The target is a helix-turn-helix conjugative transposon-like domain-containing protein from Clostridium.

Target sequence: MLKSAKQELQRVVELAKKGDEKAKENIMLRFKPFVKLYVQAVSPVTRHENDLIKVGMLAVLNAIQSYDINKNNFVEYVEGLIKNSFKHAMEK

Starting nanobody, numbered sequentially along the chain: QVQLQESGGGLVQAGGSLRLSCAASGNTSSINLSGWYRQAPGKEREFVAGIVYSGTNYADSVKGRFTISRDNAKNTVYLQMNSLKPEDTAVYYCAAYSGDEVPLYWGQGTQVTVSS

Computed backbone of the complex, before any changes:
């Protein structure tokens, strides 16, 4: 089970990089709860919540194309991009 | 891999207090984002409290009554619930980010029932 879960995510990311739309949707669904928790934990203003969720989800999409499997695990890579995207969005 | 185990739920009279615990086991060295959600019968799951690094945030309905905290030595996140109301009755779930192949882990939930 554990080894299969690690290999499953890596395979889904590789399919998504090649343009597989179901793989992209799978990744988006997996990360949406994380993005929401991050936004809810850091943002005191509820009317900006939906905009920040959109920013975070766009960062997930960008991560699929830019991810290098030789450097970082995908989940940590996505977290870094989301953190940076929120920093820039809140500075505006 | 991380496993989350909630505890501390139960039956309590209105005005009372409970302390929920969410113990994490496994590869917990990178957990820096956790939260509590709750789901009452017939309702959607809703955010209760979140903790990221040293910052915290709360749903408006629980501000001033609930406190989220973290004990890094025990890999445990707590939710101190004071001045409980019947409206707080729900199954409470913890969630945590660990930075491995699973973006967000969930516990199985603990029932909190507040009677008048």
């Amino acid at each position: 089970m554990l080894k299969s879960a690690k290999q499953e995510l890596q395979r889904v990311v590789e399919l998504a990089k090649k343009g597989d739309e179901k793989a992209k949707e799978n990744i988006m669904l997996r990360f949406k709860p994380f993005v929401k928790l991050y936004v809810q934990a850091v943002s005191p203003v509820t009317r900006h919540e939906n905009d920040l969720i959109k920013v975070g989800m766009l960062a997930v999409l960008n991560a699929i194309q830019s991810y290098d499997i030789n450097k970082n695990n995908f989940v940590e890579y996505v977290e870094g991009l989301i953190k940076n995207s929120f920093k820039h969005a809140m500075e505006k | 891999q991380v496993q989350l185990q909630e505890s501390g739920g139960g039956l309590v009279q209105a005005g009372g207090s409970l302390r929920l615990s969410c113990a994490a086991s496994g590869n917990t060295s990178s957990i820096n984002l956790s939260g509590w959600y709750r789901q009452a019968p017939g309702k959607e799951r809703e955010f209760v409290a979140g903790i990221v690094y040293s910052g915290t945030n709360y749903a408006d309905s629980v501000k001033g009554r609930f406190t989220i905290s973290r004990d890094n030595a025990k890999n445990t996140v707590y939710l101190q619930m004071n001045s409980l109301k019947p409206e707080d009755t729900a199954v409470y779930y913890c969630a945590a980010y660990s930075g491995d192949e699973v973006p967000l882990y969930w516990g199985q939930g603990t029932q909190v029932t507040v009677s008048s």

All structures and effects on binding are computational predictions, not measurements.

## Candidate 1

Changing the binder's valine 52 to alanine in CDR2 and glycine 99 to serine in CDR3 is predicted to weaken binding greatly. In the starting design, Val52 rests against target Ala41 and Val42, and the Gly99 backbone hydrogen-bonds to target Asn73. The candidate cannot be placed reliably on the target, and neither replacement can be blamed from this pair alone. The starting design remains the template, the best design so far and the basis for the next candidate.

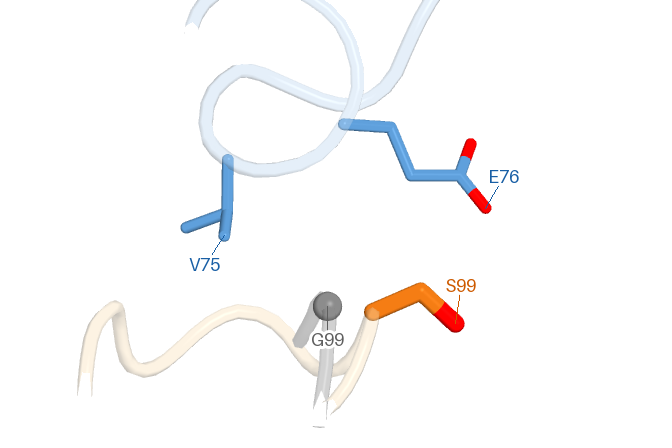
Glycine 99 to serine, with the old residue in gray, the new one in orange, and target Val75 and Glu76 in blue. In every panel, a dashed line is a polar contact in that particular model; some don't hold up in repeat predictions, and the text doesn't count them.

## Candidate 2

With leucine 33 changed to valine in CDR1 and tyrosine 97 to tryptophan in CDR3, the binder substantially underperforms the template in silico. Leu33 ordinarily contacts target Phe34, Leu37 and Tyr38, while Tyr97 meets target Phe34, Val75 and Glu79. Both replacements thus alter the packing around one aromatic ring, but no dependable complex emerges to show which does the harm. The pair is dropped.

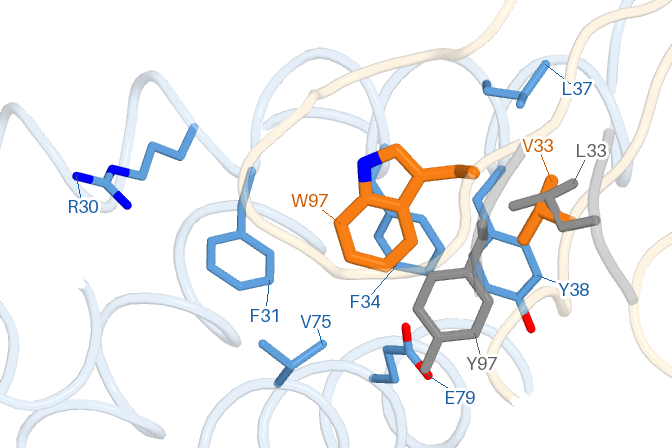
Tyrosine 97 to tryptophan and leucine 33 to valine, near target Phe34, Leu37, Tyr38, Val75 and Glu79.

## Candidate 3

On its own, leucine 33 to valine is predicted to strengthen binding. Val33 touches the same target residues as leucine did: Phe34, Leu37 and Tyr38. The contacts do not explain the gain, although a shorter hydrophobic side chain may fit this helical surface more easily. The result points to Trp97 as the likely problem in candidate 2. This design becomes the template.

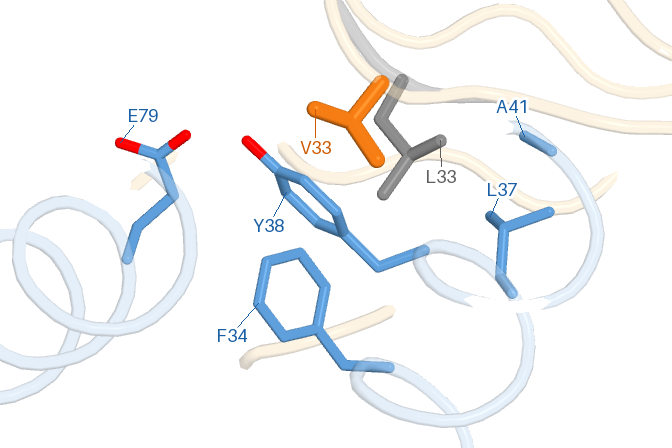
Leucine 33 to valine, with target Phe34, Leu37 and Tyr38.

## Candidate 4

Together, glycine 35 to leucine in CDR1 and asparagine 57 to leucine in CDR2 are predicted to diminish binding sharply. Gly35 only grazes target Leu37, whereas Asn57 hydrogen-bonds to the target backbone at Gln40 and Ser43 and lies against Ala41. No reliable binding mode is found. Crowding at position 35 and lost hydrogen bonds at 57 are both plausible causes, and neither replacement is kept.

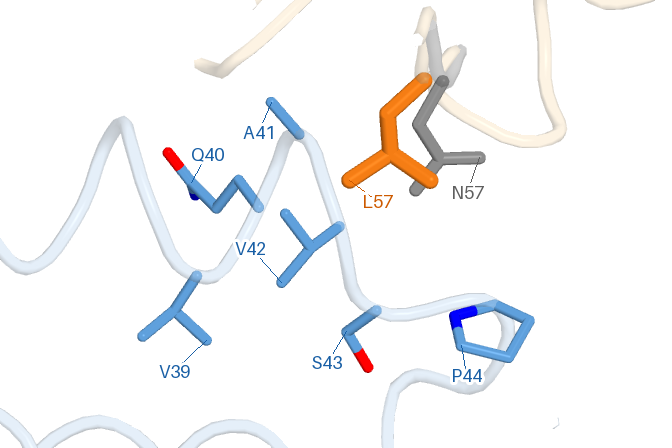
Asparagine 57 to leucine, overlaid on the template's pose beside target Gln40, Ala41 and Ser43.

## Candidate 5

The single replacement of asparagine 57 to isoleucine underperforms in silico by a wide margin. Isoleucine has no side-chain amide to bond with the backbone of target Gln40 and Ser43, where a helix gives way to a loop. The binder's placement becomes uncertain, suggesting that these bonds help to anchor CDR2. Asn57 stays.

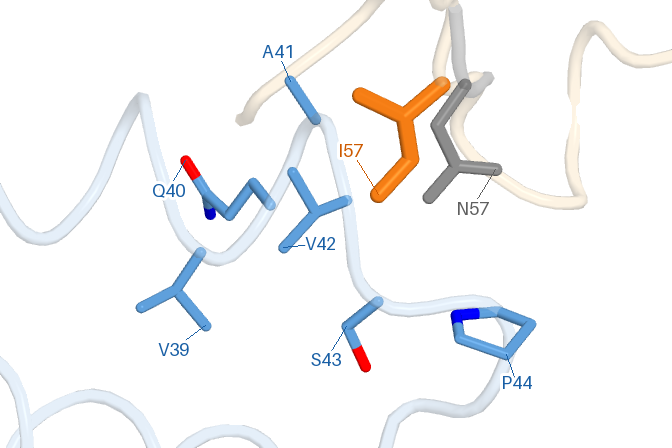
Asparagine 57 to isoleucine, overlaid on the template's pose beside target Gln40, Ala41 and Ser43.

## Candidate 6

Changing glycine 55 to proline in CDR2 and glycine 99 to aspartate leaves predicted binding about the same. In the template, Gly55 has no stable partner and Gly99 only brushes target Asn73, Val75 and Glu76. Pro55 now reaches target Met90, as do binder Val52 and Tyr53. The backbones of binder Asp99 and Glu101 hydrogen-bond to target Asn73 and Arg30, respectively. However, Asp99 also lies against target Glu76, and repulsion between the two negative charges may cancel these gains. The template is unchanged.

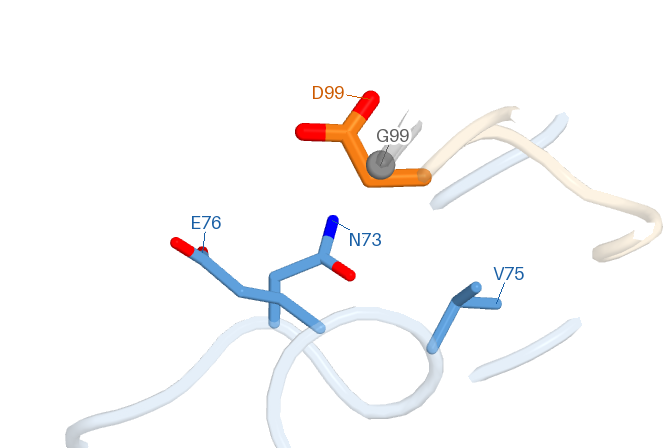
Glycine 99 to aspartate, with target Asn73, Val75 and Glu76.

## Candidate 7

Two CDR3 replacements, alanine 95 to glycine and tyrosine 97 to aspartate, are predicted to weaken binding severely. Ala95 makes only marginal contact with target Leu37, while Tyr97 covers target Phe34, Val75 and Glu79. Aspartate would remove the ring and bring a negative charge near Glu79, making it the likelier cause, but the replacements are not separated and the bound structure is uncertain. Both are discarded.

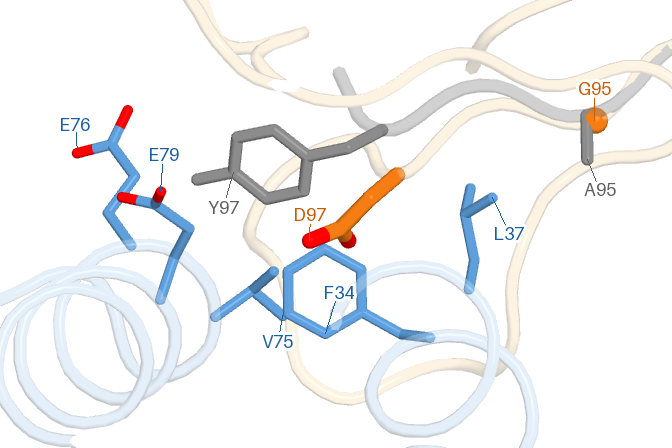
Tyrosine 97 to aspartate and alanine 95 to glycine, overlaid on the template's pose with target Phe34, Leu37, Val75 and Glu79.

## Candidate 8

Converting tyrosine 53 to glycine in CDR2 gives a design that greatly underperforms in silico. The template's Tyr53 hydrogen-bonds to target Glu79 and leans on Lys83. Glycine offers no side chain for either role and may also loosen the loop, which could explain why no convincing complex forms. Tyr53 is retained.

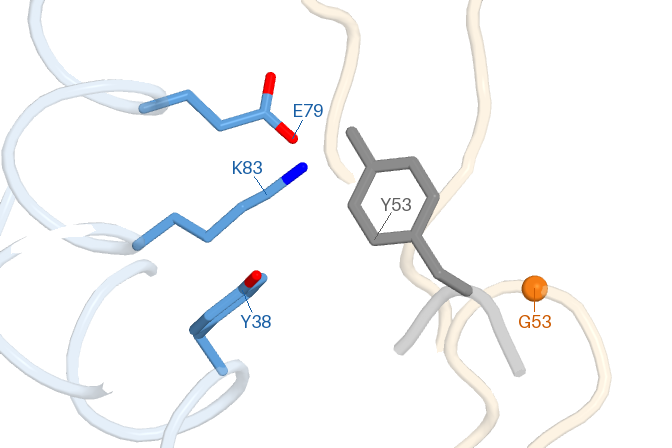
Tyrosine 53 to glycine, with target Tyr38, Glu79 and Lys83.

## Candidate 9

Made alone, valine 52 to alanine is predicted to diminish binding drastically. Val52 nestles among target Tyr38, Ala41 and Val42, and alanine is probably too short to fill this nonpolar space. As in candidate 1, the binder finds no well-defined position, so Ala52 could account for that earlier loss. The template keeps valine.

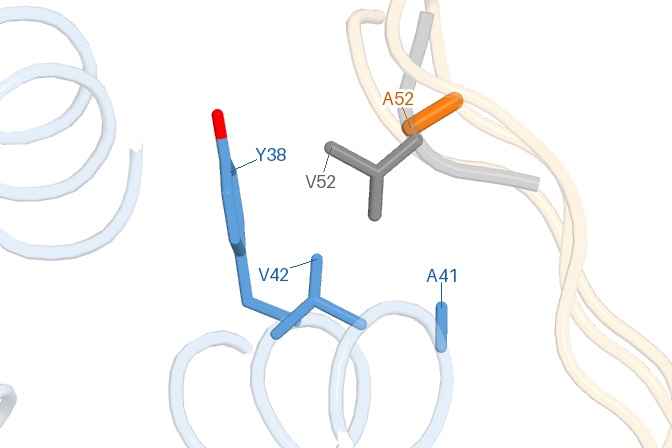
Valine 52 to alanine, overlaid on the template's pose with target Tyr38, Ala41 and Val42.

## Candidate 10

With valine 33 changed to isoleucine, the candidate underperforms the template in silico. Both residues contact target Phe34, Leu37 and Tyr38, so no lost partner explains the difference. Leucine and isoleucine are each one carbon larger than valine and both fare less well, which suggests that room is limited. Val33 remains.

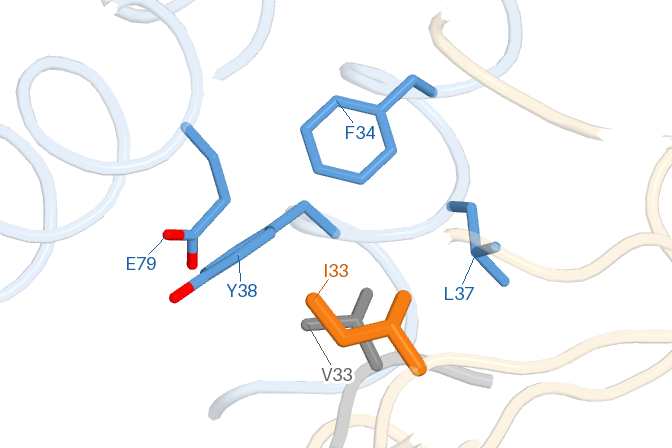
Valine 33 to isoleucine, with target Phe34, Leu37 and Tyr38.

## Candidate 11

Serine 54 to alanine in CDR2 has essentially no predicted effect on binding. Neither residue holds a steady contact with the target, so the hydroxyl appears dispensable. The replacement is not carried forward.

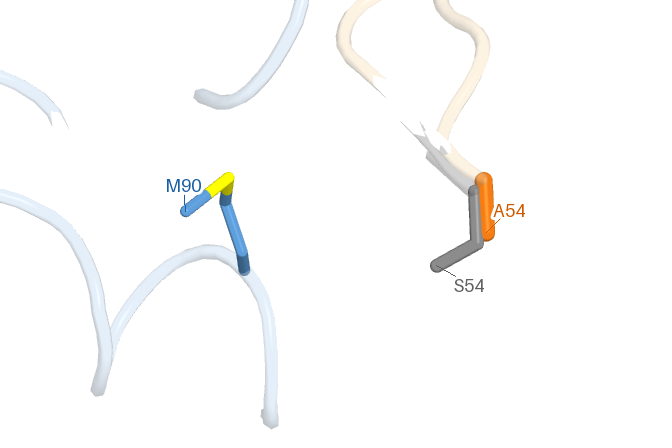
Serine 54 to alanine, with target Met90.

## Candidate 12

Changing proline 103 to valine in CDR3 is predicted to weaken binding markedly. Pro103 sits against target Arg30, Phe31, Phe34 and Val75. Valine is similarly small and nonpolar, yet yields no trustworthy complex, so the shape of the proline ring or its restraint on the backbone probably matters. The template stands.

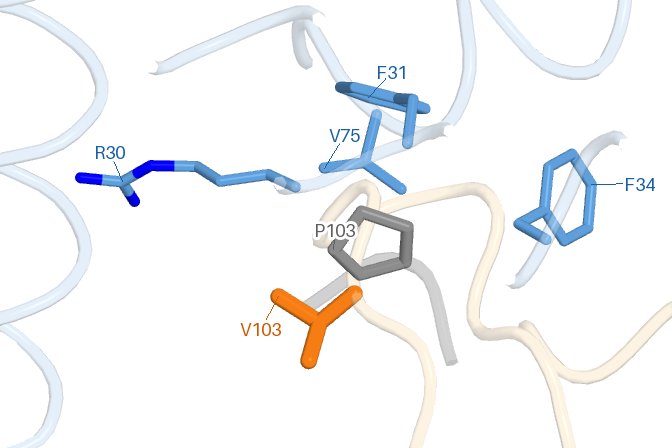
Proline 103 to valine, overlaid on the template's pose with target Arg30, Phe31, Phe34 and Val75.

## Candidate 13

The tyrosine 97 to threonine candidate underperforms heavily in silico. Threonine retains a hydroxyl but probably cannot span target Phe34, Val75 and Glu79 as tyrosine does, and the binder has no settled placement. Losing the ring therefore seems costly even when no charge is introduced. Tyr97 is kept.

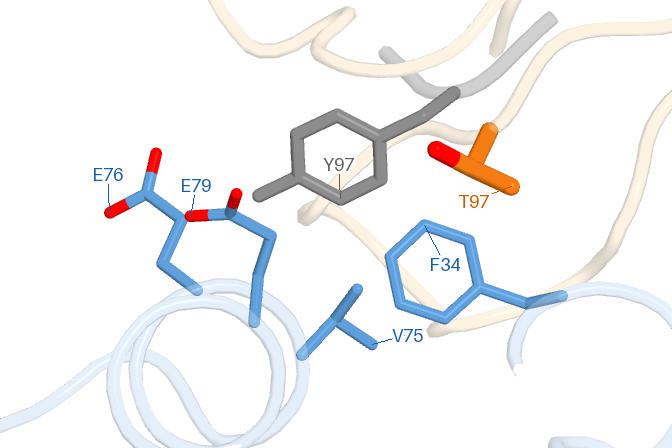
Tyrosine 97 to threonine, overlaid on the template's pose with target Phe34, Val75 and Glu79.

## Candidate 14

Proline 103 to phenylalanine is predicted to diminish binding greatly. Although proline's partners include the aromatic target residues Phe31 and Phe34, adding another aromatic ring gives no reliable arrangement. Phenylalanine may be too bulky and, like valine, it gives up proline's backbone constraint. The replacement is set aside.

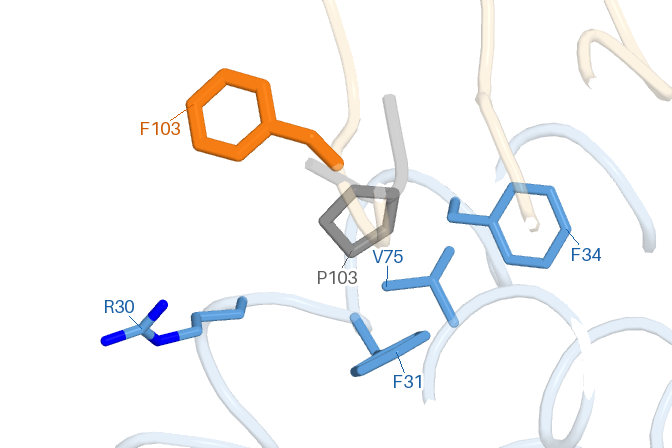
Proline 103 to phenylalanine, overlaid on the template's pose with target Arg30, Phe31, Phe34 and Val75.

## Candidate 15

Combining glycine 55 to valine with glycine 99 to serine is predicted to boost binding. Where the glycines made little or no contact, Val55 meets target Met90, and Ser99 rests on target Glu76 while its backbone hydrogen-bonds to Asn73. Binder Glu101 also gains hydrogen bonds, to the backbone of target Lys6 and through its own backbone to target Arg30.

These contacts resemble those of candidate 6, but serine places no negative charge beside Glu76. That may explain the difference, although position 55 also differs and neither replacement can be credited alone. Both enter the template.

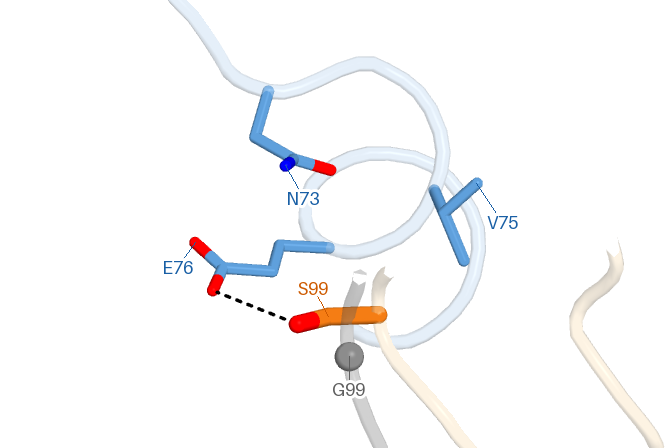
Glycine 99 to serine, with target Asn73, Val75 and Glu76.

## Candidate 16

On the updated template, tyrosine 97 to tryptophan is predicted to weaken binding sharply. Tyr97 still lies against target Phe34, Val75 and Glu79, whereas the tryptophan variant cannot be positioned with confidence. Aromatic character alone appears insufficient, and the larger ring system may not fit. The template keeps tyrosine.

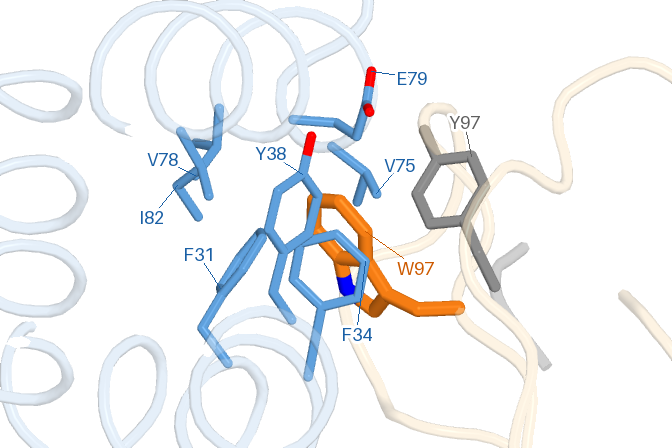
Tyrosine 97 to tryptophan, overlaid on the template's pose with target Phe34, Val75 and Glu79.

## Candidate 17

With asparagine 32 changed to serine in CDR1 and tyrosine 97 to tryptophan, the design underperforms in silico by a large margin. Asn32 has no lasting contact with the target, while Trp97 again replaces the side chain that packs against target Phe34, Val75 and Glu79. No dependable complex results. Tryptophan probably suffices to explain the loss, and Ser32 does not rescue it. Neither is adopted.

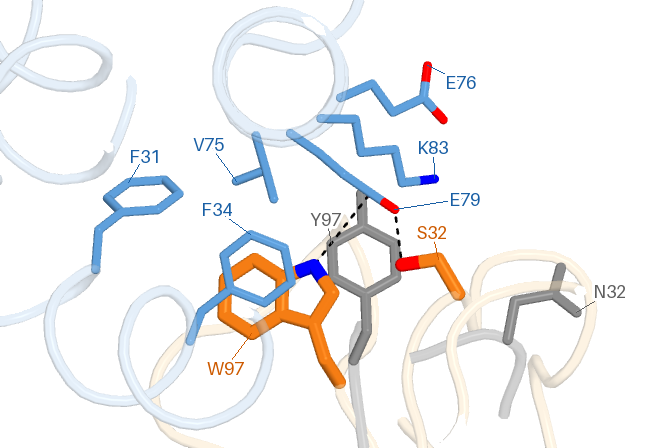
Tyrosine 97 to tryptophan and asparagine 32 to serine, with target Phe34, Val75, Glu79 and Lys83.

## Final design

The best design is candidate 15, which carries leucine 33 to valine, glycine 55 to valine and glycine 99 to serine. It far outperforms the starting nanobody in silico, and its interface is predicted with confidence.

Final sequence: QVQLQESGGGLVQAGGSLRLSCAASGNTSSINVSGWYRQAPGKEREFVAGIVYSVTNYADSVKGRFTISRDNAKNTVYLQMNSLKPEDTAVYYCAAYSSDEVPLYWGQGTQVTVSS

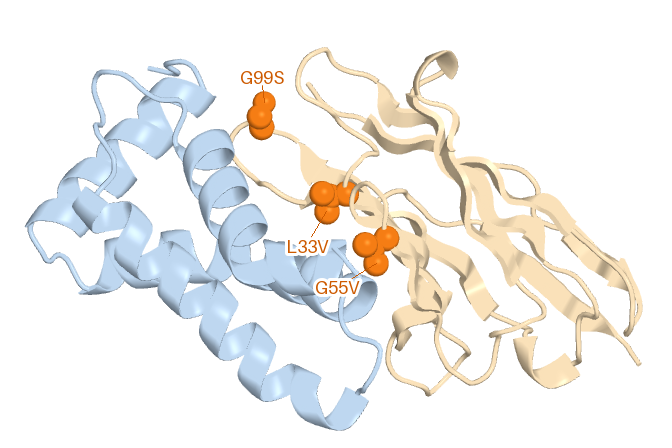
The final complex, with the target in pale blue, the binder in pale orange and the side chains that differ from the start as orange spheres.

## What the predictions favor

The predictions favor closely sized side chains over the target's hydrophobic surface around Phe34, Leu37 and Tyr38. On the binder, this means valine rather than leucine or isoleucine at 33, valine rather than alanine at 52, tyrosine at 97 and proline at 103. Binder Leu104 covers the same surface, but was not varied.

Around this core, they favor keeping binder Asn57 to bond with the target backbone at Gln40 and Ser43, and binder Tyr53 to engage target Glu79 and Lys83. The nanobody's framework residues Tyr37 and Phe47 meet target Gln40, and its Glu101 reaches target Lys6 and Arg30, though alternatives there are untested. Lightly engaged binder positions offer room for gains, with nonpolar Val55 at target Met90 and neutral Ser99 at target Glu76 favored as a pair.

The predictions argue against shrinking binder residues 52 or 53, making 57 hydrophobic, exchanging Tyr97 for a larger or much smaller side chain, or giving up Pro103. More tentatively, they suggest avoiding a negative charge next to target Glu76.